The target is a recombinase-like domain-containing protein from Alphaproteobacteria, possibly a single domain of it. Its site is mostly helical, mixing hydrophobic and charged side chains, and the binder is a nanobody.

Target sequence: MSDIHSRLRNQSLGRPLTPEERALADALEAIFRTGTADFEELARALERDRVQRPSGAVGAWSAAVLEQELARINTSLDQAYAENGIGA

Starting nanobody: QVQLVESGGGLVQPGGSLRLSCVDSRSIDSAPFLNWYRQAPGKERELVAALLNDVFEYYADSVKGRFTISRDNAKNTVYLQMRDLKPEDTAVYYCNLQNVYSPGRGPWGQGTQVTVSS

Computed backbone of the complex, before any changes:
Amino acid sequence: MSDIHSRLRNQSLGRPLTPEERALADALEAIFRTGTADFEELARALERDRVQRPSGAVGAWSAAVLEQELARINTSLDQAYAENGIGA
Amino acid sequence: QVQLVESGGGLVQPGGSLRLSCVDSRSIDSAPFLNWYRQAPGKERELVAALLNDVFEYYADSVKGRFTISRDNAKNTVYLQMRDLKPEDTAVYYCNLQNVYSPGRGPWGQGTQVTVSS
Repeated sequence: MSDIHSRLRNQSLGRPLTPEERALADALEAIFRTGTADFEELARALERDRVQRPSGAVGAWSAAVLEQELARINTSLDQAYAENGIGA
Repeated sequence: QVQLVESGGGLVQPGGSLRLSCVDSRSIDSAPFLNWYRQAPGKERELVAALLNDVFEYYADSVKGRFTISRDNAKNTVYLQMRDLKPEDTAVYYCNLQNVYSPGRGPWGQGTQVTVSS
């Protein structure tokens, strides 16, 4: 079994990633492999690469937007965790 | 001024395990973006693992499957659990915390030395 599904994994999720969340994970993986771990630069690279926002919202990526998108995903994780008992 | 304190390093045999810790004694805000880097003698500092808002993990190919990044928000502590350690993992390990208000990699601590040798 390939580790492709674990390149960027959700450590806290009580559920599998959606296709849109996986696309974001794949994009972030590619950026991290260039050695970039700067939060603003991550957002700029997502915008440069025209990565779709997992929420489906329209608008350019920024550090604030990235934080918002991650918070939205994290809220869904917290709900799944409470229902399933899978810890963060 | 250095506000990050790494610990948990040491001398270990190949195949052994260590858990590194990182505490931010001066954290002003929650940090959604957590990183571990390492620097071996004569080499550039390299990204080893990243944790983005407890949602996504990244690991360099050389450590994938052996290292796990995590955090305990109640203790404001970040961990790097290292298993099946190899001589090539010998390095000084550094953590880094970022958020939207402090988005750069920021100041580096002194790091914690990991030495893998028989």

All structures and binding effects here are computed, not measured, and may be mistaken. Numbering is sequential along each chain rather than by an antibody scheme. Each round mutates the template, the best nanobody so far.

Problem 1. Binder Val55, in CDR2, rests against target Ile73, Asn74 and Leu77. What does V55N do?

Solution. Predicted binding is sharply reduced, and no reliable pose emerges. A polar amide probably suits this largely hydrophobic patch poorly. The starting design remains the template.

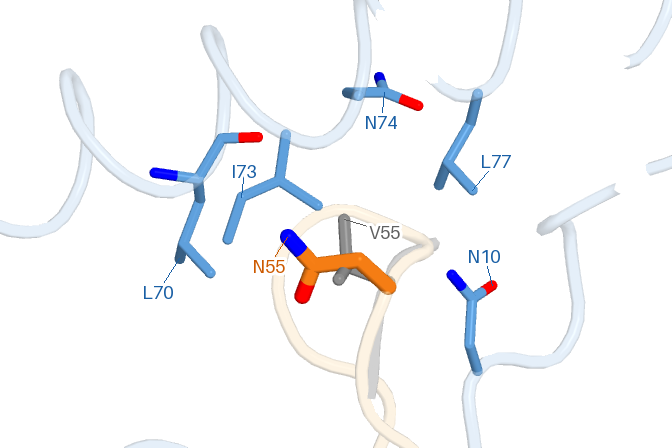
V55N overlaid on the template's pose near target Ile73, Asn74 and Leu77, with the old side chain gray, the new orange and target residues blue. Dashes in these pictures mark polar contacts in a single prediction; the discussion ignores those that don't recur across predictions.

Problem 2. Binder Glu57, in CDR2, only grazes target Arg7 through Asn10. How does E57T fare?

Solution. The mutation is predicted to be neutral and is not kept. Thr57 makes no lasting contact, suggesting that this position contributes little.

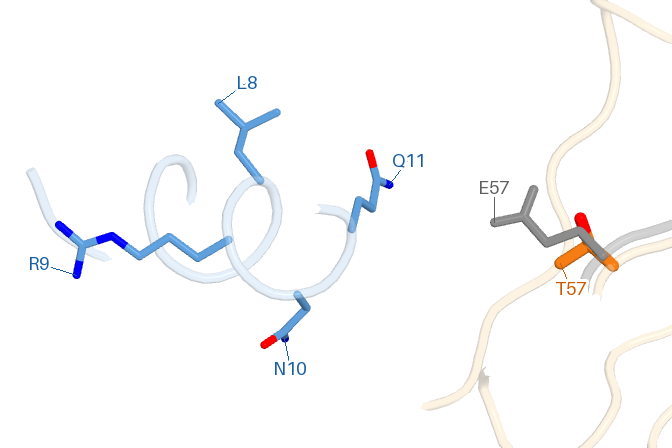
E57T beside target Leu8, Arg9 and Asn10.

Problem 3. Binder Ala50, in CDR2, touches target Phe32. What follows from A50M?

Solution. It is predicted to impair binding severely and is dropped. The nanobody cannot be placed with confidence, perhaps because methionine lacks room against the target's ring.

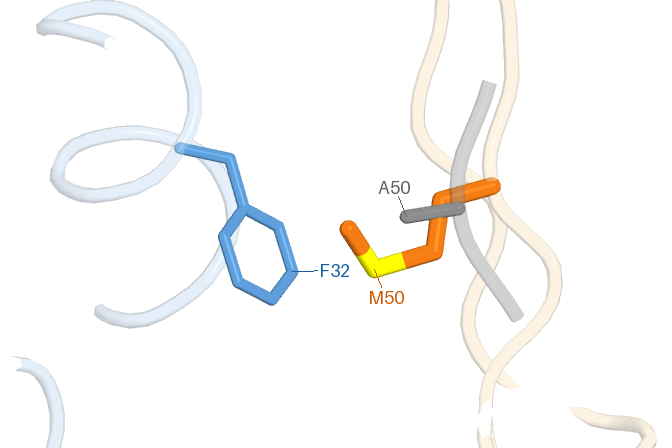
A50M beside target Phe32.

Problem 4. Binder Phe33 contacts target Phe32, Ala37, Phe39 and Leu42. Binder Asn35 skims target Ala37, and binder Asp54 skims Asn10 and Gln11. What does F33W/N35V/D54R do?

Solution. The combination underperforms in silico, so the template stands. Trp33 meets target Asp38, Phe39 and Leu42, Val35 meets Ala37, and Arg54 forms a salt bridge with Asp78. Losing position 33's contact with target Phe32 may outweigh the gains, but the mutations cannot be judged separately.

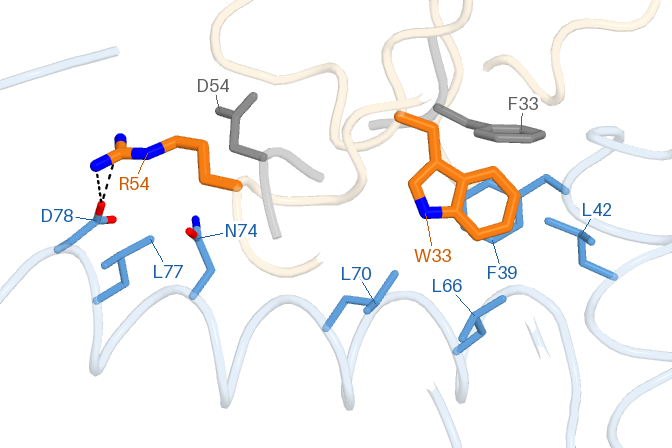
F33W/D54R with target Phe39, Leu42 and Asp78.

Problem 5. Binder Val100, in CDR3, lies against target Ala63, Ala64 and Glu67. What about V100W?

Solution. Predicted binding is reduced, and valine stays. Trp100 reaches target Phe39, Leu66, Glu67 and Leu70, but binder Tyr37, Ala50 and Leu52 lose touch with target Ala37, Phe32 and Leu28, respectively. The bulky indole may pry these surfaces apart.

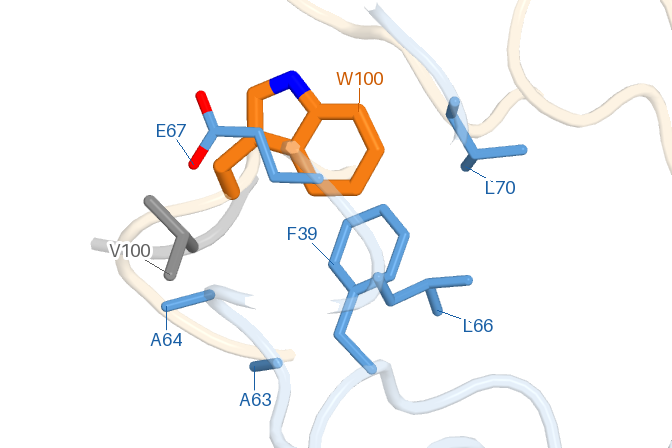
V100W among target Phe39, Leu66, Glu67 and Leu70.

Problem 6. Binder Pro32, in CDR1, touches target Phe39, while binder Val55 covers the Ile73 patch and Glu57 is peripheral. How does P32H/V55L/E57D compare?

Solution. It is predicted to be strongly deleterious and is discarded. Without a dependable pose, contacts cannot show which mutation is responsible.

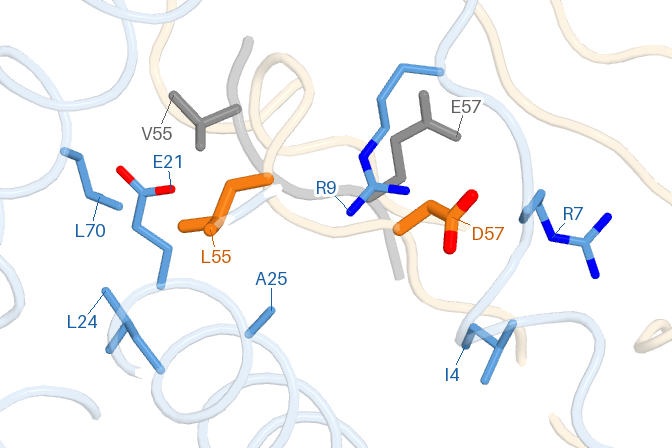
V55L/E57D with target Arg7, Arg9, Leu24 and Leu70.

Problem 7. Binder Phe33, in CDR1, sits among target Phe32, Ala37, Phe39 and Leu42. What does F33L do?

Solution. It is predicted to improve binding and enters the template. Leu33 retains target Phe32, Phe39 and Leu42. Binder Asn35 gains a hydrogen bond to the backbone of target Ala37, which binder Tyr37 stops touching. A smaller hydrophobic side chain may let CDR1 settle closer.

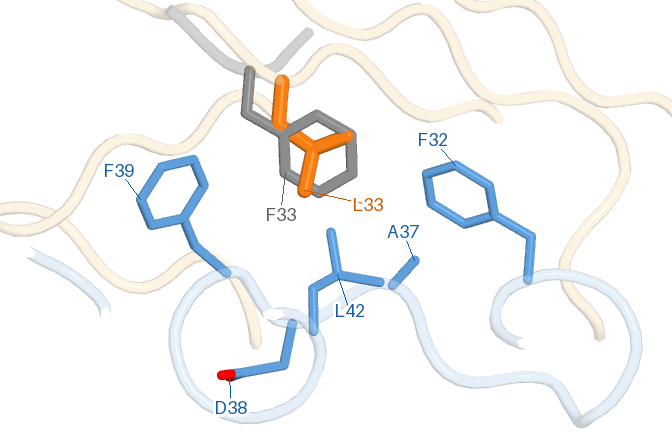
F33L among target Phe32, Ala37, Phe39 and Leu42.

Problem 8. Binder Pro32 leans on target Phe39. How does P32L fare?

Solution. The variant outperforms the template in silico and replaces it. Leu32 keeps target Phe39 and adds Glu67. Longer reach, or release from proline's backbone constraint, could explain the gain.

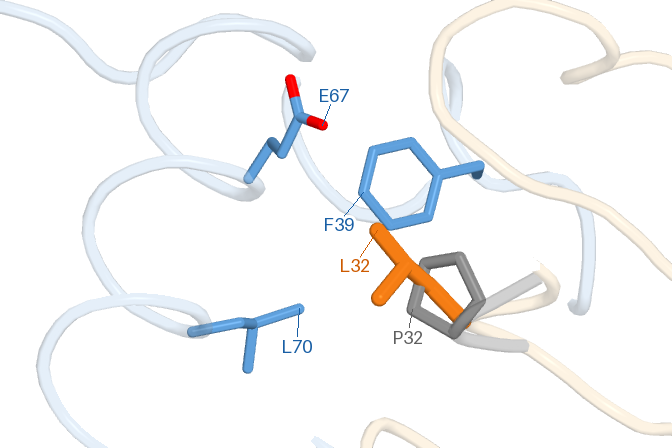
P32L beside target Phe39, Glu67 and Leu70.

Problem 9. Binder Leu52 contacts target Leu28, Phe39 and Leu70; binder Tyr58 contacts Glu29, Phe32 and Arg33; and binder Gln98 hydrogen-bonds to the backbone of Ala37 and Phe39. What follows from L52T/Y58E/Q98F?

Solution. Predicted binding is greatly reduced, with no trustworthy pose, and the template is unchanged. Lost hydrophobic packing, repulsion from target Glu29 and lost hydrogen bonds are all plausible causes.

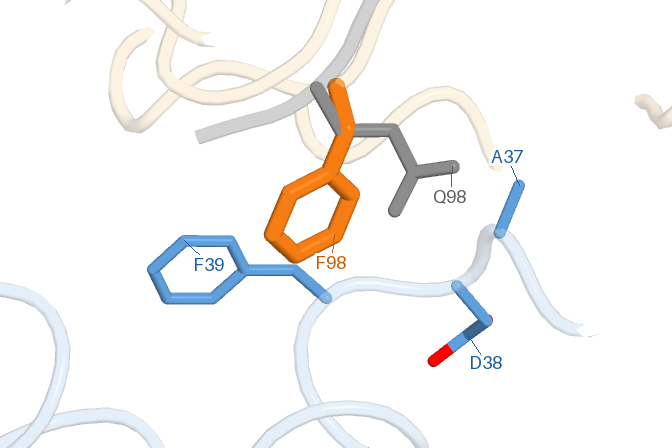
Q98F overlaid on the template's pose near target Ala37, Asp38 and Phe39.

Problem 10. Binder Phe56, in CDR2, nestles among target Leu24, Ala25, Leu28, Leu70 and Ile73. What does F56L do?

Solution. It is predicted to impair binding heavily and is rejected. Leu56 touches only target Leu28 and Phe32, and binder Asn53 loses a hydrogen bond to target Asn74. Spanning this pocket seems to require the broad ring.

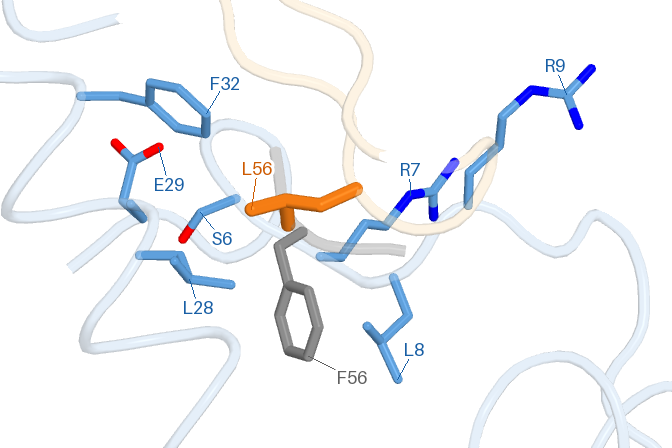
F56L with target Leu28, Glu29 and Phe32.

Problem 11. Binder Tyr58, in CDR2, lies across target Glu29, Phe32 and Arg33. What about Y58R?

Solution. The mutation is predicted to be deleterious, so tyrosine stays. Arg58 contacts target Leu28 and Phe32 and forms a salt bridge with Glu29, but the pose moves. Despite gains elsewhere, binder Leu33, Leu52 and Phe56 lose target Phe32, Phe39 and Leu28, respectively. The charge pair probably cannot repay that disrupted packing.

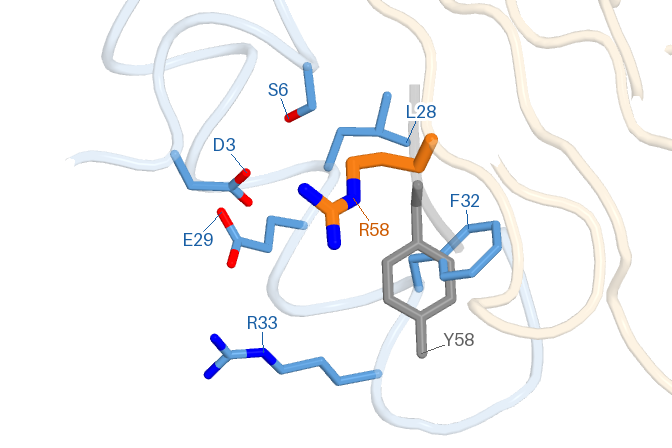
Y58R beside target Leu28, Glu29, Phe32 and Arg33.

Problem 12. Binder Asn53, in CDR2, touches target Leu70 and hydrogen-bonds to its backbone and to Asn74. How does N53F compare?

Solution. It underperforms in silico and is set aside. Phe53 lies against target Leu70, Ala71 and Asn74 without those hydrogen bonds. Binder Val55 gains target Asn74, while binder Phe56 loses Ile73. Polar bonding may matter more here than added surface.

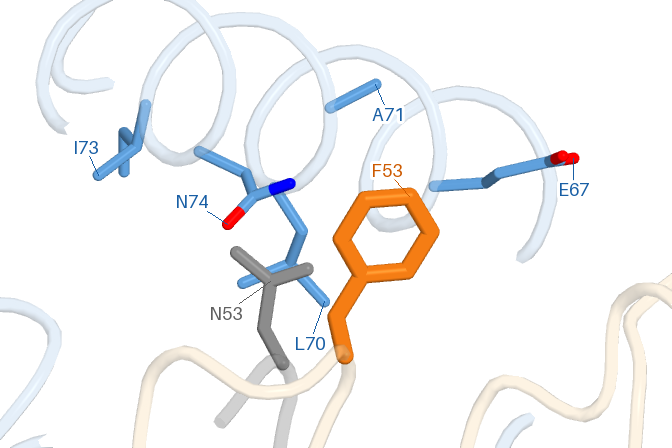
N53F beside target Leu70, Ala71 and Asn74.

Problem 13. Binder Leu52 and Phe56 both contact target Leu28 and Leu70, while binder Arg105, in CDR3, brushes Asp38. What does L52I/F56I/R105Q do?

Solution. Predicted binding is much reduced, and the template holds. Ile52 trades target Phe39 for Phe32, Ile56 keeps only Ala25, and Gln105 grazes Ala37 and Asp38. Binder Asn35 also loses its hydrogen bond. An underfilled pocket at 56 would agree with round 10, although no mutation is isolated here.

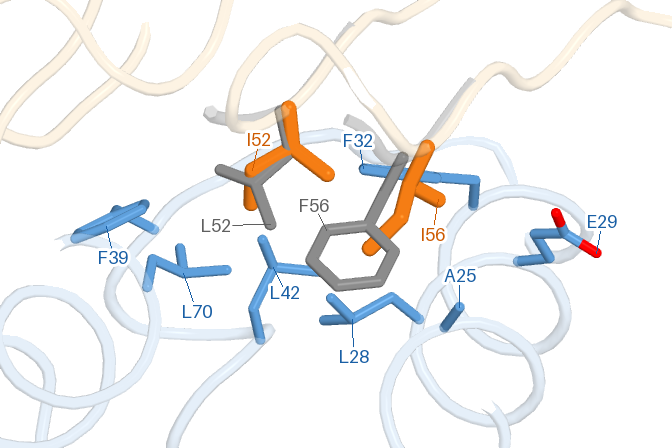
L52I/F56I among target Ala25, Leu28, Phe32 and Leu70.

Problem 14. Binder Ala31, in CDR1, and Glu57 lack stable contacts, while binder Asn53 bonds to target Leu70 and Asn74. How does A31Y/N53S/E57T fare?

Solution. The combination is predicted to be beneficial and becomes the template. Ser53 touches target Leu70 and hydrogen-bonds to Asn74, including through backbone, while Tyr31 and Thr57 make no persistent contact. Binder Val55 gains target Leu77, and binder Pro103 loses Glu40. Compact, polar serine may fit the helix better, but the credit belongs to the set.

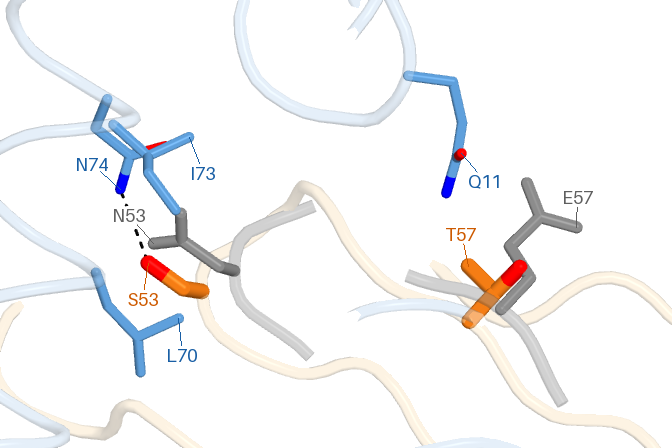
N53S/E57T with target Leu70, Ile73 and Asn74.

Problem 15. Binder Leu33 contacts target Phe32 and Ala37 through Phe39, while binder Leu52 and Phe56 share Leu28 and Leu70. What follows from L33K/L52S/F56I?

Solution. It is predicted to be highly deleterious and is not adopted. No convincing pose forms, plausibly because charge, polarity and altered shape disturb the hydrophobic core together.

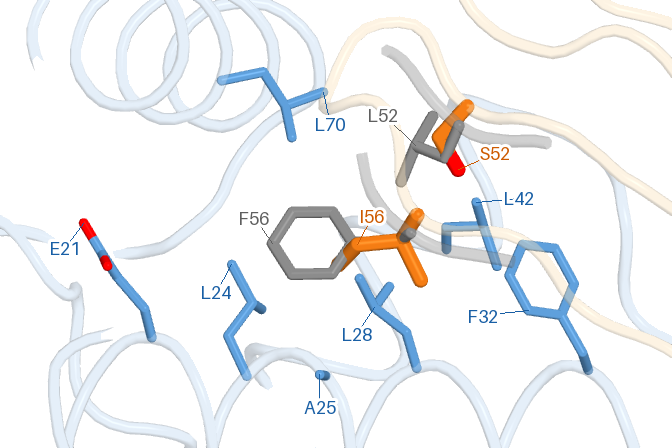
L52S/F56I overlaid on the template's pose near target Leu24, Leu28 and Leu70.

Problem 16. Binder Leu32 touches target Phe39 and Glu67. What does L32F do?

Solution. It underperforms by a wide margin in silico, so leucine stays. The ring keeps both contacts and adds target Leu70, and binder Pro103 regains target Glu40. These contacts do not explain the loss.

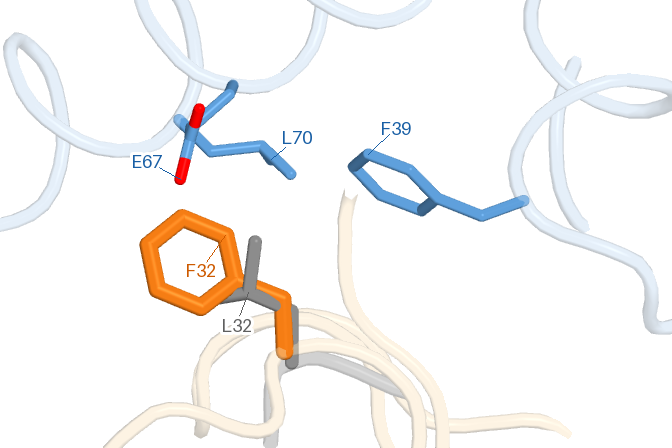
L32F beside target Phe39, Glu67 and Leu70.

The best design comes from round 14 and carries A31Y/P32L/F33L/N53S/E57T. Its predicted binding is far better than the starting nanobody's, and its interface is modelled with confidence.

Final nanobody: QVQLVESGGGLVQPGGSLRLSCVDSRSIDSYLLLNWYRQAPGKERELVAALLSDVFTYYADSVKGRFTISRDNAKNTVYLQMRDLKPEDTAVYYCNLQNVYSPGRGPWGQGTQVTVSS

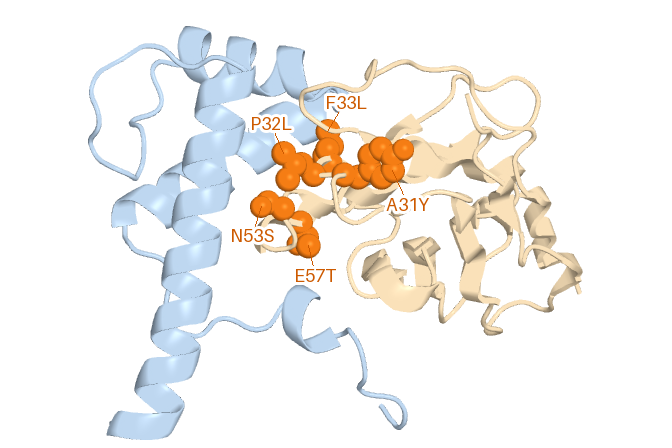
The final complex, with the target pale blue, the binder pale orange and side chains that differ from the start as orange spheres.

The predictions favor a closely fitted hydrophobic surface over target Leu28, Phe32, Phe39 and Leu70. On the binder, that means leucine at 32, 33 and 52, phenylalanine at 56, tyrosine at 58, a small alanine at 50, and valine at 55 and 100.

Around this core, the favored design has a small hydrogen-bonding residue at binder 53, facing target Asn74. Binder Asn35 and Gln98 bond to the target backbone around Ala37, while binder Asp61, Lys64 and Arg105 pair with target Arg33, Glu29 and Asp38, although none of these five is tested alone.

The predictions disfavor extra bulk at binder 50 and 100, phenylalanine at 32 or 53, a polar amide at 55, and loss of the rings at 56 and 58. In these models, an added contact or salt bridge is a poor trade when it displaces the existing hydrophobic packing.